Side-chain changes in a minibinder against nitrogen regulatory protein P-II

The target is bacterial nitrogen regulatory protein P-II, a signalling protein that helps control nitrogen metabolism. The site is an exposed strand edge, together with the helices and long loop around it. The binder is an 82-residue minibinder that meets this site with two helices and a short strand. All structures and binding effects described here are computed predictions rather than measurements.

Target sequence: MKKIEVIIRPEKLDDLKKILSKNEYSGLTVMSAMGCGHQKGFKNPEFEKLGLSINLLPKLYVMTIVWDEDLESILSQMVEKLSTGSVGDGKVFVSDIEDVMRIRTGERGRDIL

Starting binder sequence: SQHILKALGRMMLQEAKEMKGYLQKALEKVKDEDPDLAALLREMLAGNDQQQRNLKARINAPEVTMEELMAQAVFFATIPNQ

Computed backbone of the complex, before any changes:
Amino acid sequence: MKKIEVIIRPEKLDDLKKILSKNEYSGLTVMSAMGCGHQKGFKNPEFEKLGLSINLLPKLYVMTIVWDEDLESILSQMVEKLSTGSVGDGKVFVSDIEDVMRIRTGERGRDIL
Amino acid sequence: SQHILKALGRMMLQEAKEMKGYLQKALEKVKDEDPDLAALLREMLAGNDQQQRNLKARINAPEVTMEELMAQAVFFATIPNQ
Repeated sequence: MKKIEVIIRPEKLDDLKKILSKNEYSGLTVMSAMGCGHQKGFKNPEFEKLGLSINLLPKLYVMTIVWDEDLESILSQMVEKLSTGSVGDGKVFVSDIEDVMRIRTGERGRDIL
Repeated sequence: SQHILKALGRMMLQEAKEMKGYLQKALEKVKDEDPDLAALLREMLAGNDQQQRNLKARINAPEVTMEELMAQAVFFATIPNQ
């Protein structure tokens, strides 16, 4: 099993859901976050006294678990459907999952997807 | 200083309003097509509304702390149970 963690533009959430819904997945965990990038922002006079240039941008963090056999198709579709070609399109982090347990029942392993 | 902390709170409130706009557009697009995603988006919108109320309350209080502002920086929602 693979864990997929994605940082995306908020307007891409439905496209991501459509990609994942073609296959089995563990559901979505979504976090809204205020992203502070390295891009130069507009001046804020209140922060200029501190020597800071801060611009907060809305991003979504999305986590799900998928089958190993589905991973390459999912990643390919993410590039196709989620990319704008501009800075700030986000990142995908992929990791192996050793085990999964449903806390309600103690059920473990692949069958709880 | 309180002036800087309240300026940060106002910036966070503006970002939360921008996020609300994205979530509302997404909900309108999917509400008749994807009930699981629609339910998640409604939960996220409810959390966003609470986040905005909390930020407004902190900005309008006599004093605000960084810890109080940072408590409003993140909100979670899940699609339950696959």

In the starting design, the binder's strand pairs through its backbone with target Leu28, Val30 and Ser32. Its first helix runs from target Glu46 and Phe47 past Met34 and Pro58 to Pro10, and its second helix covers target Leu13, Asp14, Lys17 and Val30. Every change is in the binder, and each variant is built on and compared with the best design so far.

Incorporating Ala7 to Lys is predicted to leave affinity about the same. Alanine, in the first helix, rests against target Glu46, whereas lysine only grazes target Asn44, Glu46 and Phe47. Binder Arg10 loses its salt bridge to target Glu46, while binder Ala73 gains a backbone hydrogen bond with target Met34, and these shifts may offset each other. Ala7 stays.

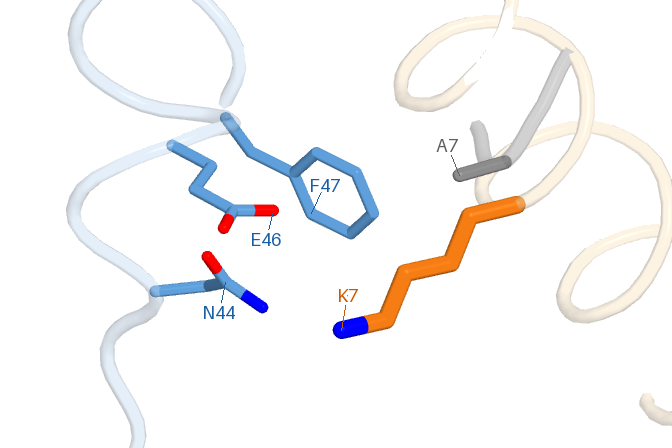
Ala7 to Lys, with the old side chain in gray, the new one in orange, and target Asn44, Glu46 and Phe47 in blue. Only one of the repeated predictions is pictured each time, with dashes for its possible hydrogen bonds; the description keeps to bonds found in a majority of the models.

The predicted outcome of Met19 to Asp is a less stable complex. Methionine reaches from the first helix to target Pro10, Ser32, Pro58 and Leu60, a mostly nonpolar patch. With aspartate, no reliable bound arrangement emerges. A short, charged side chain probably cannot fill this space and is costly to take out of water, so Met19 remains.

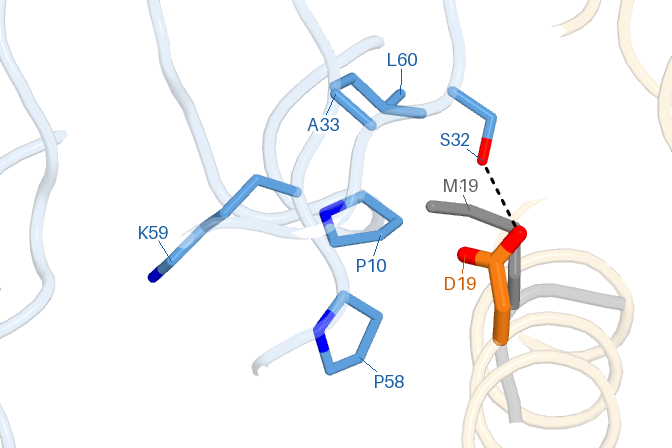
Met19 to Asp, among target Pro10, Ser32, Pro58 and Leu60.

Phe75 to Ile is modelled as neutral for binding. This strand position makes a backbone hydrogen bond with target Ser32 with either side chain, and binder Met44 now also touches that serine. The pairing apparently does not need an aromatic ring. The change is not kept.

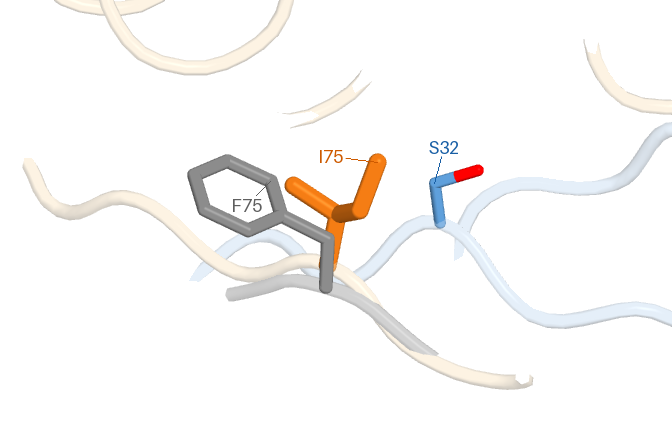
Phe75 to Ile, beside target Ser32.

Against the target, the Met44 to Trp variant is predicted to perform worse than the best design so far. Methionine, in the second helix, lies against target Val30, while the tryptophan variant cannot be placed with confidence. The rigid indole may be too bulky for a space that suits a flexible chain. Met44 is retained.

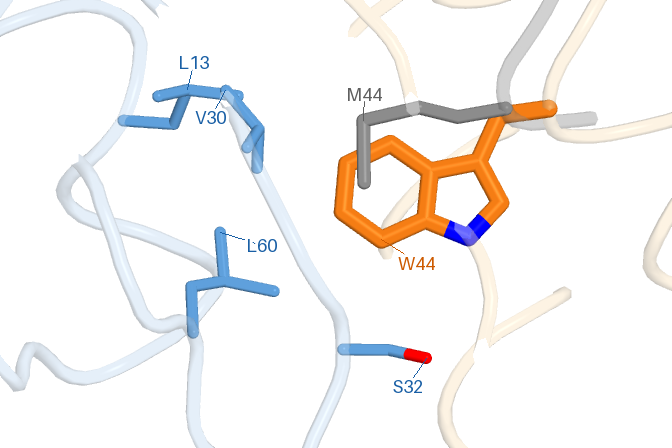
Met44 to Trp, with target Leu13, Val30, Ser32 and Leu60.

Incorporating Ile4 to Leu is not expected to alter affinity appreciably. Near the start of the first helix, isoleucine just brushes target Phe47 and Leu50. Leucine settles against target Leu50, and binder Met19 adds contact with target Lys59. The extra packing brings no clear benefit, and Ile4 stays.

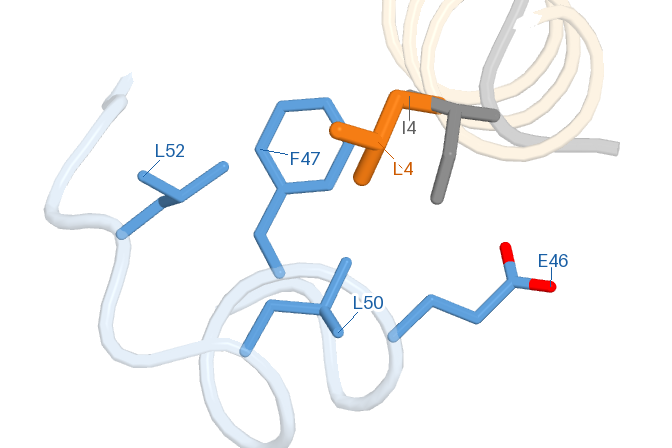
Ile4 to Leu, near target Glu46, Phe47, Leu50 and Leu52.

The computed outcome of Met19 to Ile is a destabilized complex. Methionine's fit against target Pro10, Ser32, Pro58 and Leu60 gives way to an uncertain placement. Isoleucine is nonpolar and similar in volume, but it is shorter and branches next to the backbone, which suggests that hydrophobicity alone is insufficient here. The change is dropped.

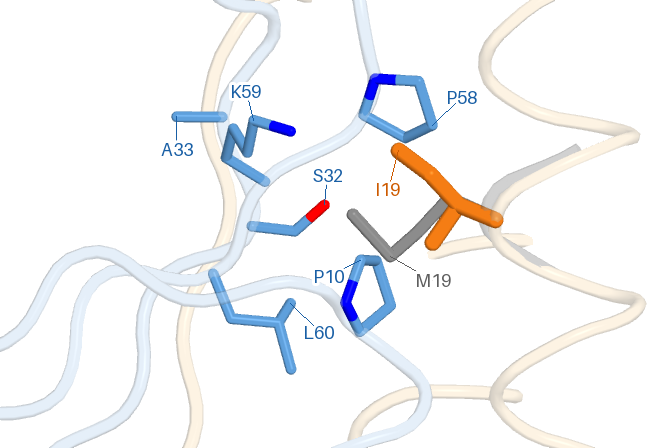
Met19 to Ile, among target Pro10, Ser32, Pro58 and Leu60.

Met19 to Phe is predicted to be unfavorable for binding. Phenylalanine offers more reach than isoleucine, yet it too yields no dependable bound structure. Taken together, the three replacements suggest that the patch between target Pro10 and Pro58 needs a slender, flexible, nonpolar chain. Methionine keeps its place.

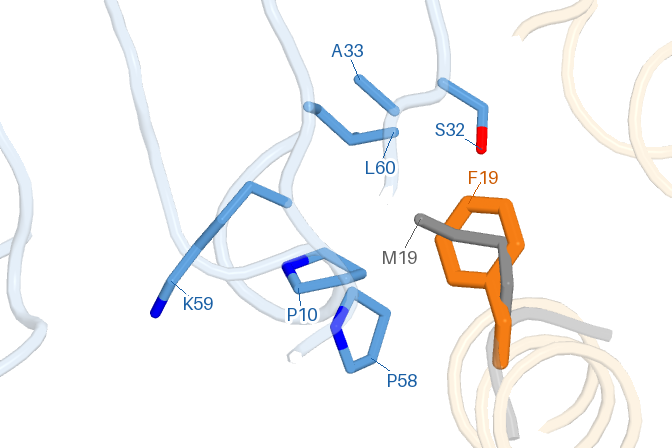
Met19 to Phe, among target Pro10, Ser32, Pro58 and Leu60.

Against the target, the Glu18 to Arg variant is modelled as on par with the best design so far. Glutamate, in the first helix, only skims target Pro58, while the longer arginine reaches target Phe42. Binder Glu15 loses its packing against target Pro58, so one contact may simply be traded for another. Glu18 remains.

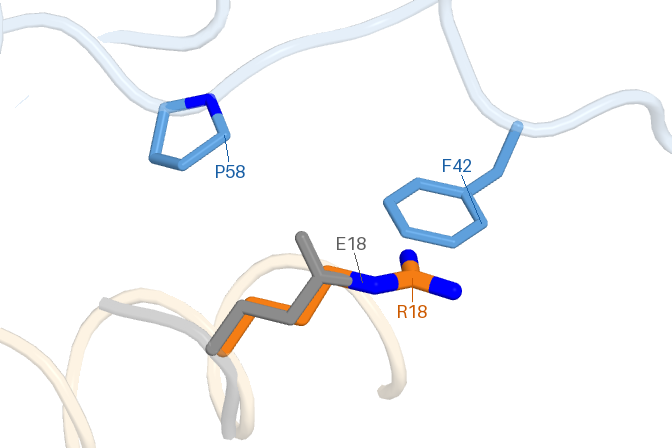
Glu18 to Arg, with target Phe42 and Pro58.

Incorporating Phe76 to Gln is predicted to boost affinity. At this strand position both side chains lie against target Met31, and binder Val74 loses its own contact with that residue, so the contacts do not explain the gain. One possibility is that the position is partly exposed and suits a side chain that can pack while keeping a polar tip in water. Gln76 is carried forward.

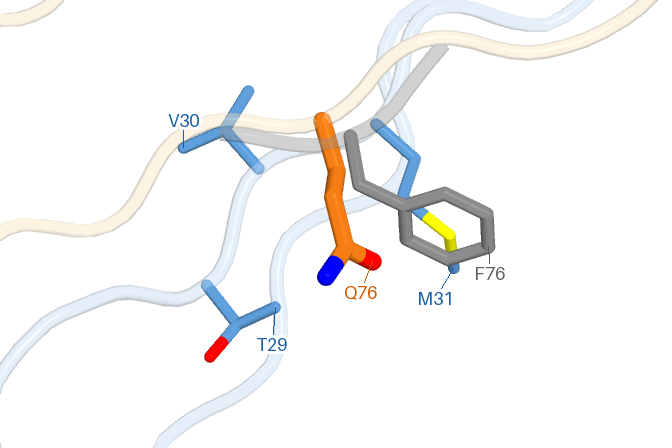
Phe76 to Gln, across from target Thr29, Val30 and Met31.

The predicted outcome of Met12 to Tyr is a much less stable complex. Methionine, in the first helix, touches target Met34, and tyrosine touches both target Met34 and Leu56. Binder Val74 regains target Met31, but binder Glu15 loses the contact it has with target Leu56 in the best design so far. The stiff ring may crowd this part of the interface or bury its hydroxyl without a partner, though the contacts alone do not account for so large a loss. Met12 stays.

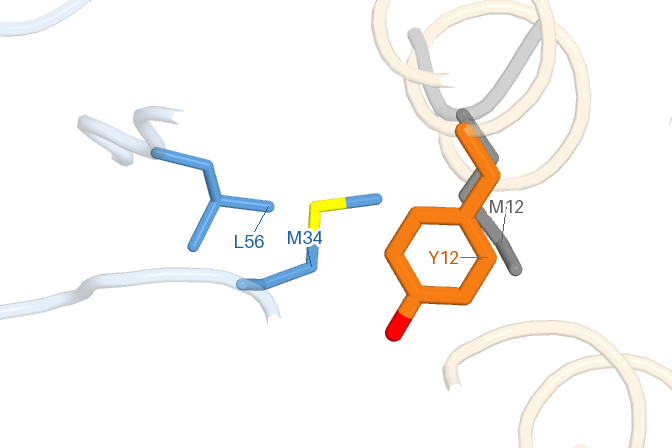
Met12 to Tyr, beside target Met34 and Leu56.

Asn81 to Thr is computed to be neutral for binding. In the loop after the binder's strand, asparagine rests on target Ser26, whereas threonine rests on target Lys17. This looks like an even exchange at the rim of the site, and Asn81 is retained.

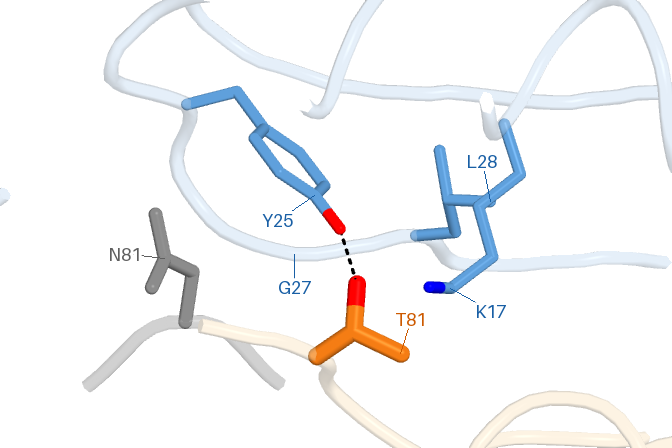
Asn81 to Thr, with the old binder laid onto the new pose, near target Lys17, Tyr25, Gly27 and Leu28.

Against the target, the Glu15 to Thr variant is predicted to perform better than the best design so far. Glutamate, in the first helix, holds a charge among the nonpolar target residues Met34, Leu56, Leu57 and Pro58. Threonine still packs against target Met34, Leu57 and Pro58, and it forms a hydrogen bond to the backbone of target Leu56. Replacing a partly buried charge with a satisfied hydroxyl probably outweighs the contact that binder Met19 loses with target Ser32. Thr15 is carried forward.

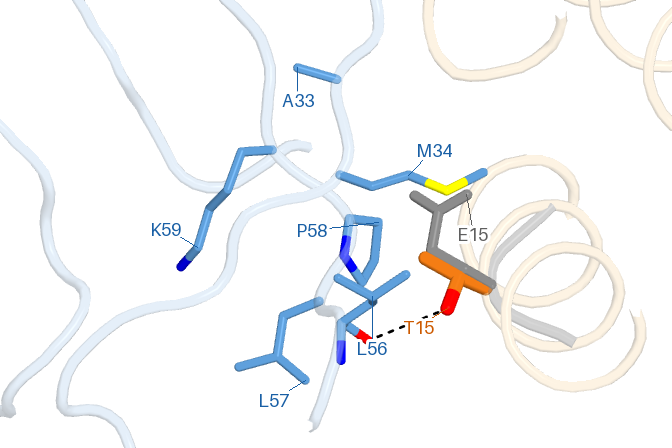
Glu15 to Thr, among target Met34, Leu56, Leu57 and Pro58.

Incorporating Met44 to Val is expected to reduce affinity. Methionine spans the gap from the second helix to target Val30, whereas valine makes no lasting contact with the target. Valine is probably too short, and the tryptophan result suggests that bulk is no substitute for flexible reach. Met44 remains.

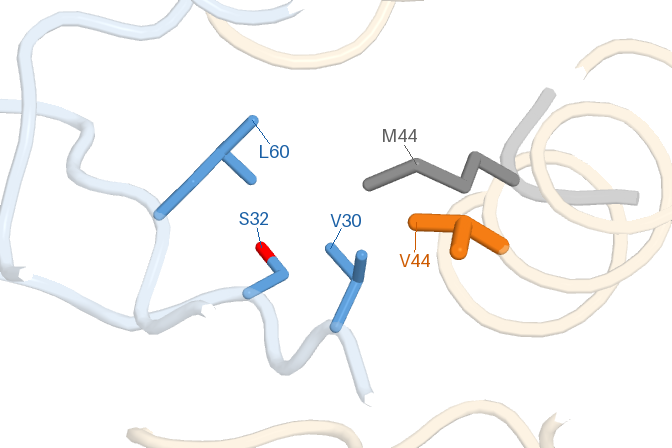
Met44 to Val, with target Val30, Ser32 and Leu60.

The modelled outcome of Val74 to Ala is a complex of about the same stability. In the loop leading into the binder's strand, valine makes only glancing contact with target Ser32, while alanine sits against target Met31. Valine's extra bulk seems to contribute little. The change is not kept.

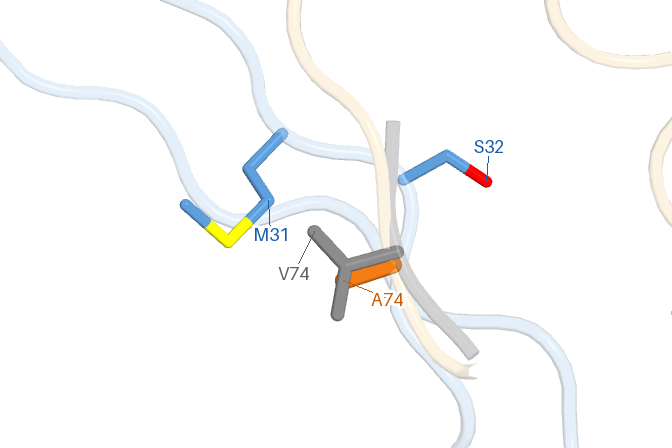
Val74 to Ala, beside target Met31 and Ser32.

Val74 to Ser together with Phe75 to Val is predicted to be favorable for binding. Position 74 stays peripheral, with serine lightly touching target Met31 and Ser32. Binder Val75 gives up phenylalanine's packing against target Ser32 but keeps the backbone pairing, and its backbone makes a further hydrogen bond to that serine. Binder Met19 and Met44 both gain contact with target Ser32 and binder Met11 gains target Phe42, while binder His3 loses target Leu50. The smaller residues may let the helices and strand seat more closely. Neither change is tested alone, so the credit belongs to the pair, and both are carried forward.

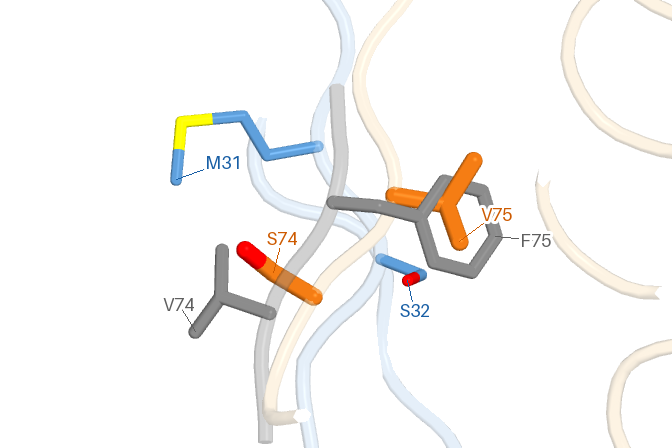
Val74 to Ser and Phe75 to Val, beside target Met31 and Ser32.

Against the target, the variant combining Ile79 to Met and Asn81 to Asp is computed to be on par with the best design so far. At the end of the strand, methionine keeps isoleucine's packing against target Lys17 and Leu28 and its backbone bond to the latter. Aspartate forms a salt bridge with target Arg102, replacing asparagine's hydrogen bond to the backbone of target Tyr25 and its contact with target Ser26. Binder Met11 and Lys29 lose packing against target Phe42 and Asp14, respectively. The salt bridge may only make up for these losses, and neither change is kept.

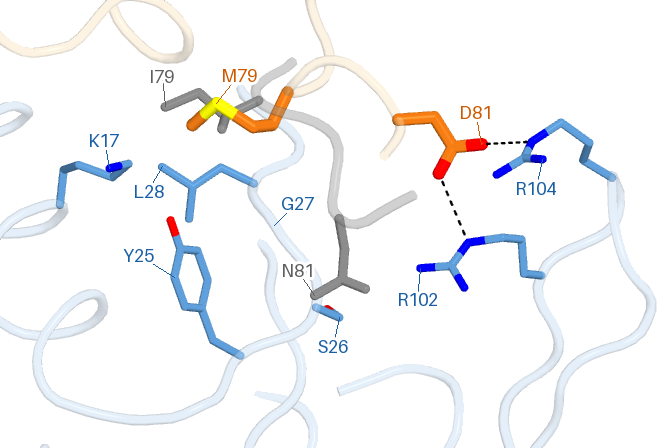
Ile79 to Met and Asn81 to Asp, with target Lys17, Tyr25, Ser26, Leu28 and Arg102.

Incorporating His3 to Glu is predicted to make little difference to affinity. At the start of the first helix, histidine hardly reaches target Glu46. Glutamate leans on target Leu50, while binder Met11 loses contact with target Phe42, which again looks like a balanced trade. His3 stays.

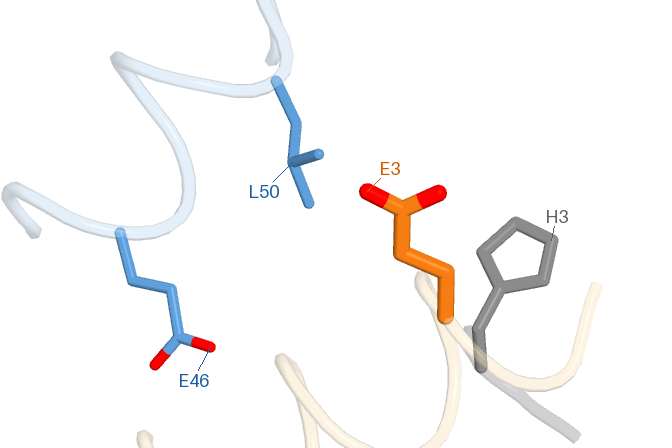
His3 to Glu, near target Glu46 and Leu50.

The best design overall carries Glu15 to Thr, Val74 to Ser, Phe75 to Val and Phe76 to Gln. It ranks far above the starting design in predicted binding, and its interface is modelled with confidence.

Final binder sequence: SQHILKALGRMMLQTAKEMKGYLQKALEKVKDEDPDLAALLREMLAGNDQQQRNLKARINAPEVTMEELMAQASVQATIPNQ

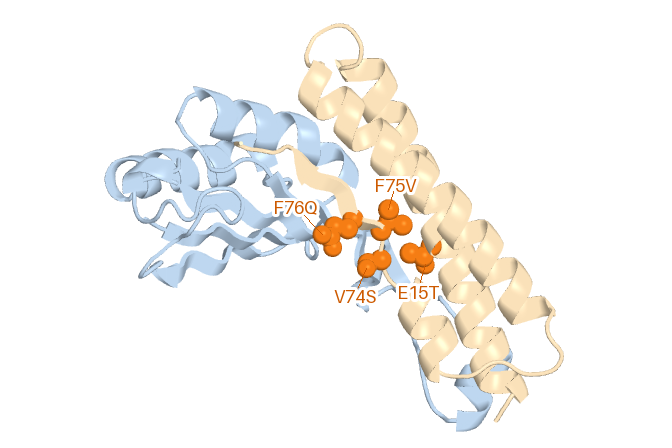
The whole final complex, with the target in pale blue, the binder in pale orange, and the side chains that differ from the start as orange spheres.

The predictions favor a binder that pairs with the target's strand edge and packs nonpolar helix side chains beside it. Binder positions 75, 77 and 79 supply the backbone bonds to target Ser32, Val30 and Leu28. Along this stretch, the preferred side chains are serine and valine together at 74 and 75, glutamine at 76, and a nonpolar isoleucine or methionine at 79.

On the helices, the predictions favor flexible methionines at binder positions 12, 19 and 44, facing target Met34, the patch around target Pro10 and Pro58, and target Val30, respectively. Position 15 does better with a small, uncharged threonine that can hydrogen bond to the target backbone. Binder Met11, Tyr22 and Leu37 add broad packing, and binder Arg10, Lys29 and Asp34 form salt bridges with target Glu46, Asp14 and Lys17, although no variant changes these residues. The changes tried at binder positions 3, 4, 7, 18 and 81 make little predicted difference. The predictions argue against a charged, branched or aromatic residue at 19, a short or very bulky one at 44, and especially tyrosine at 12.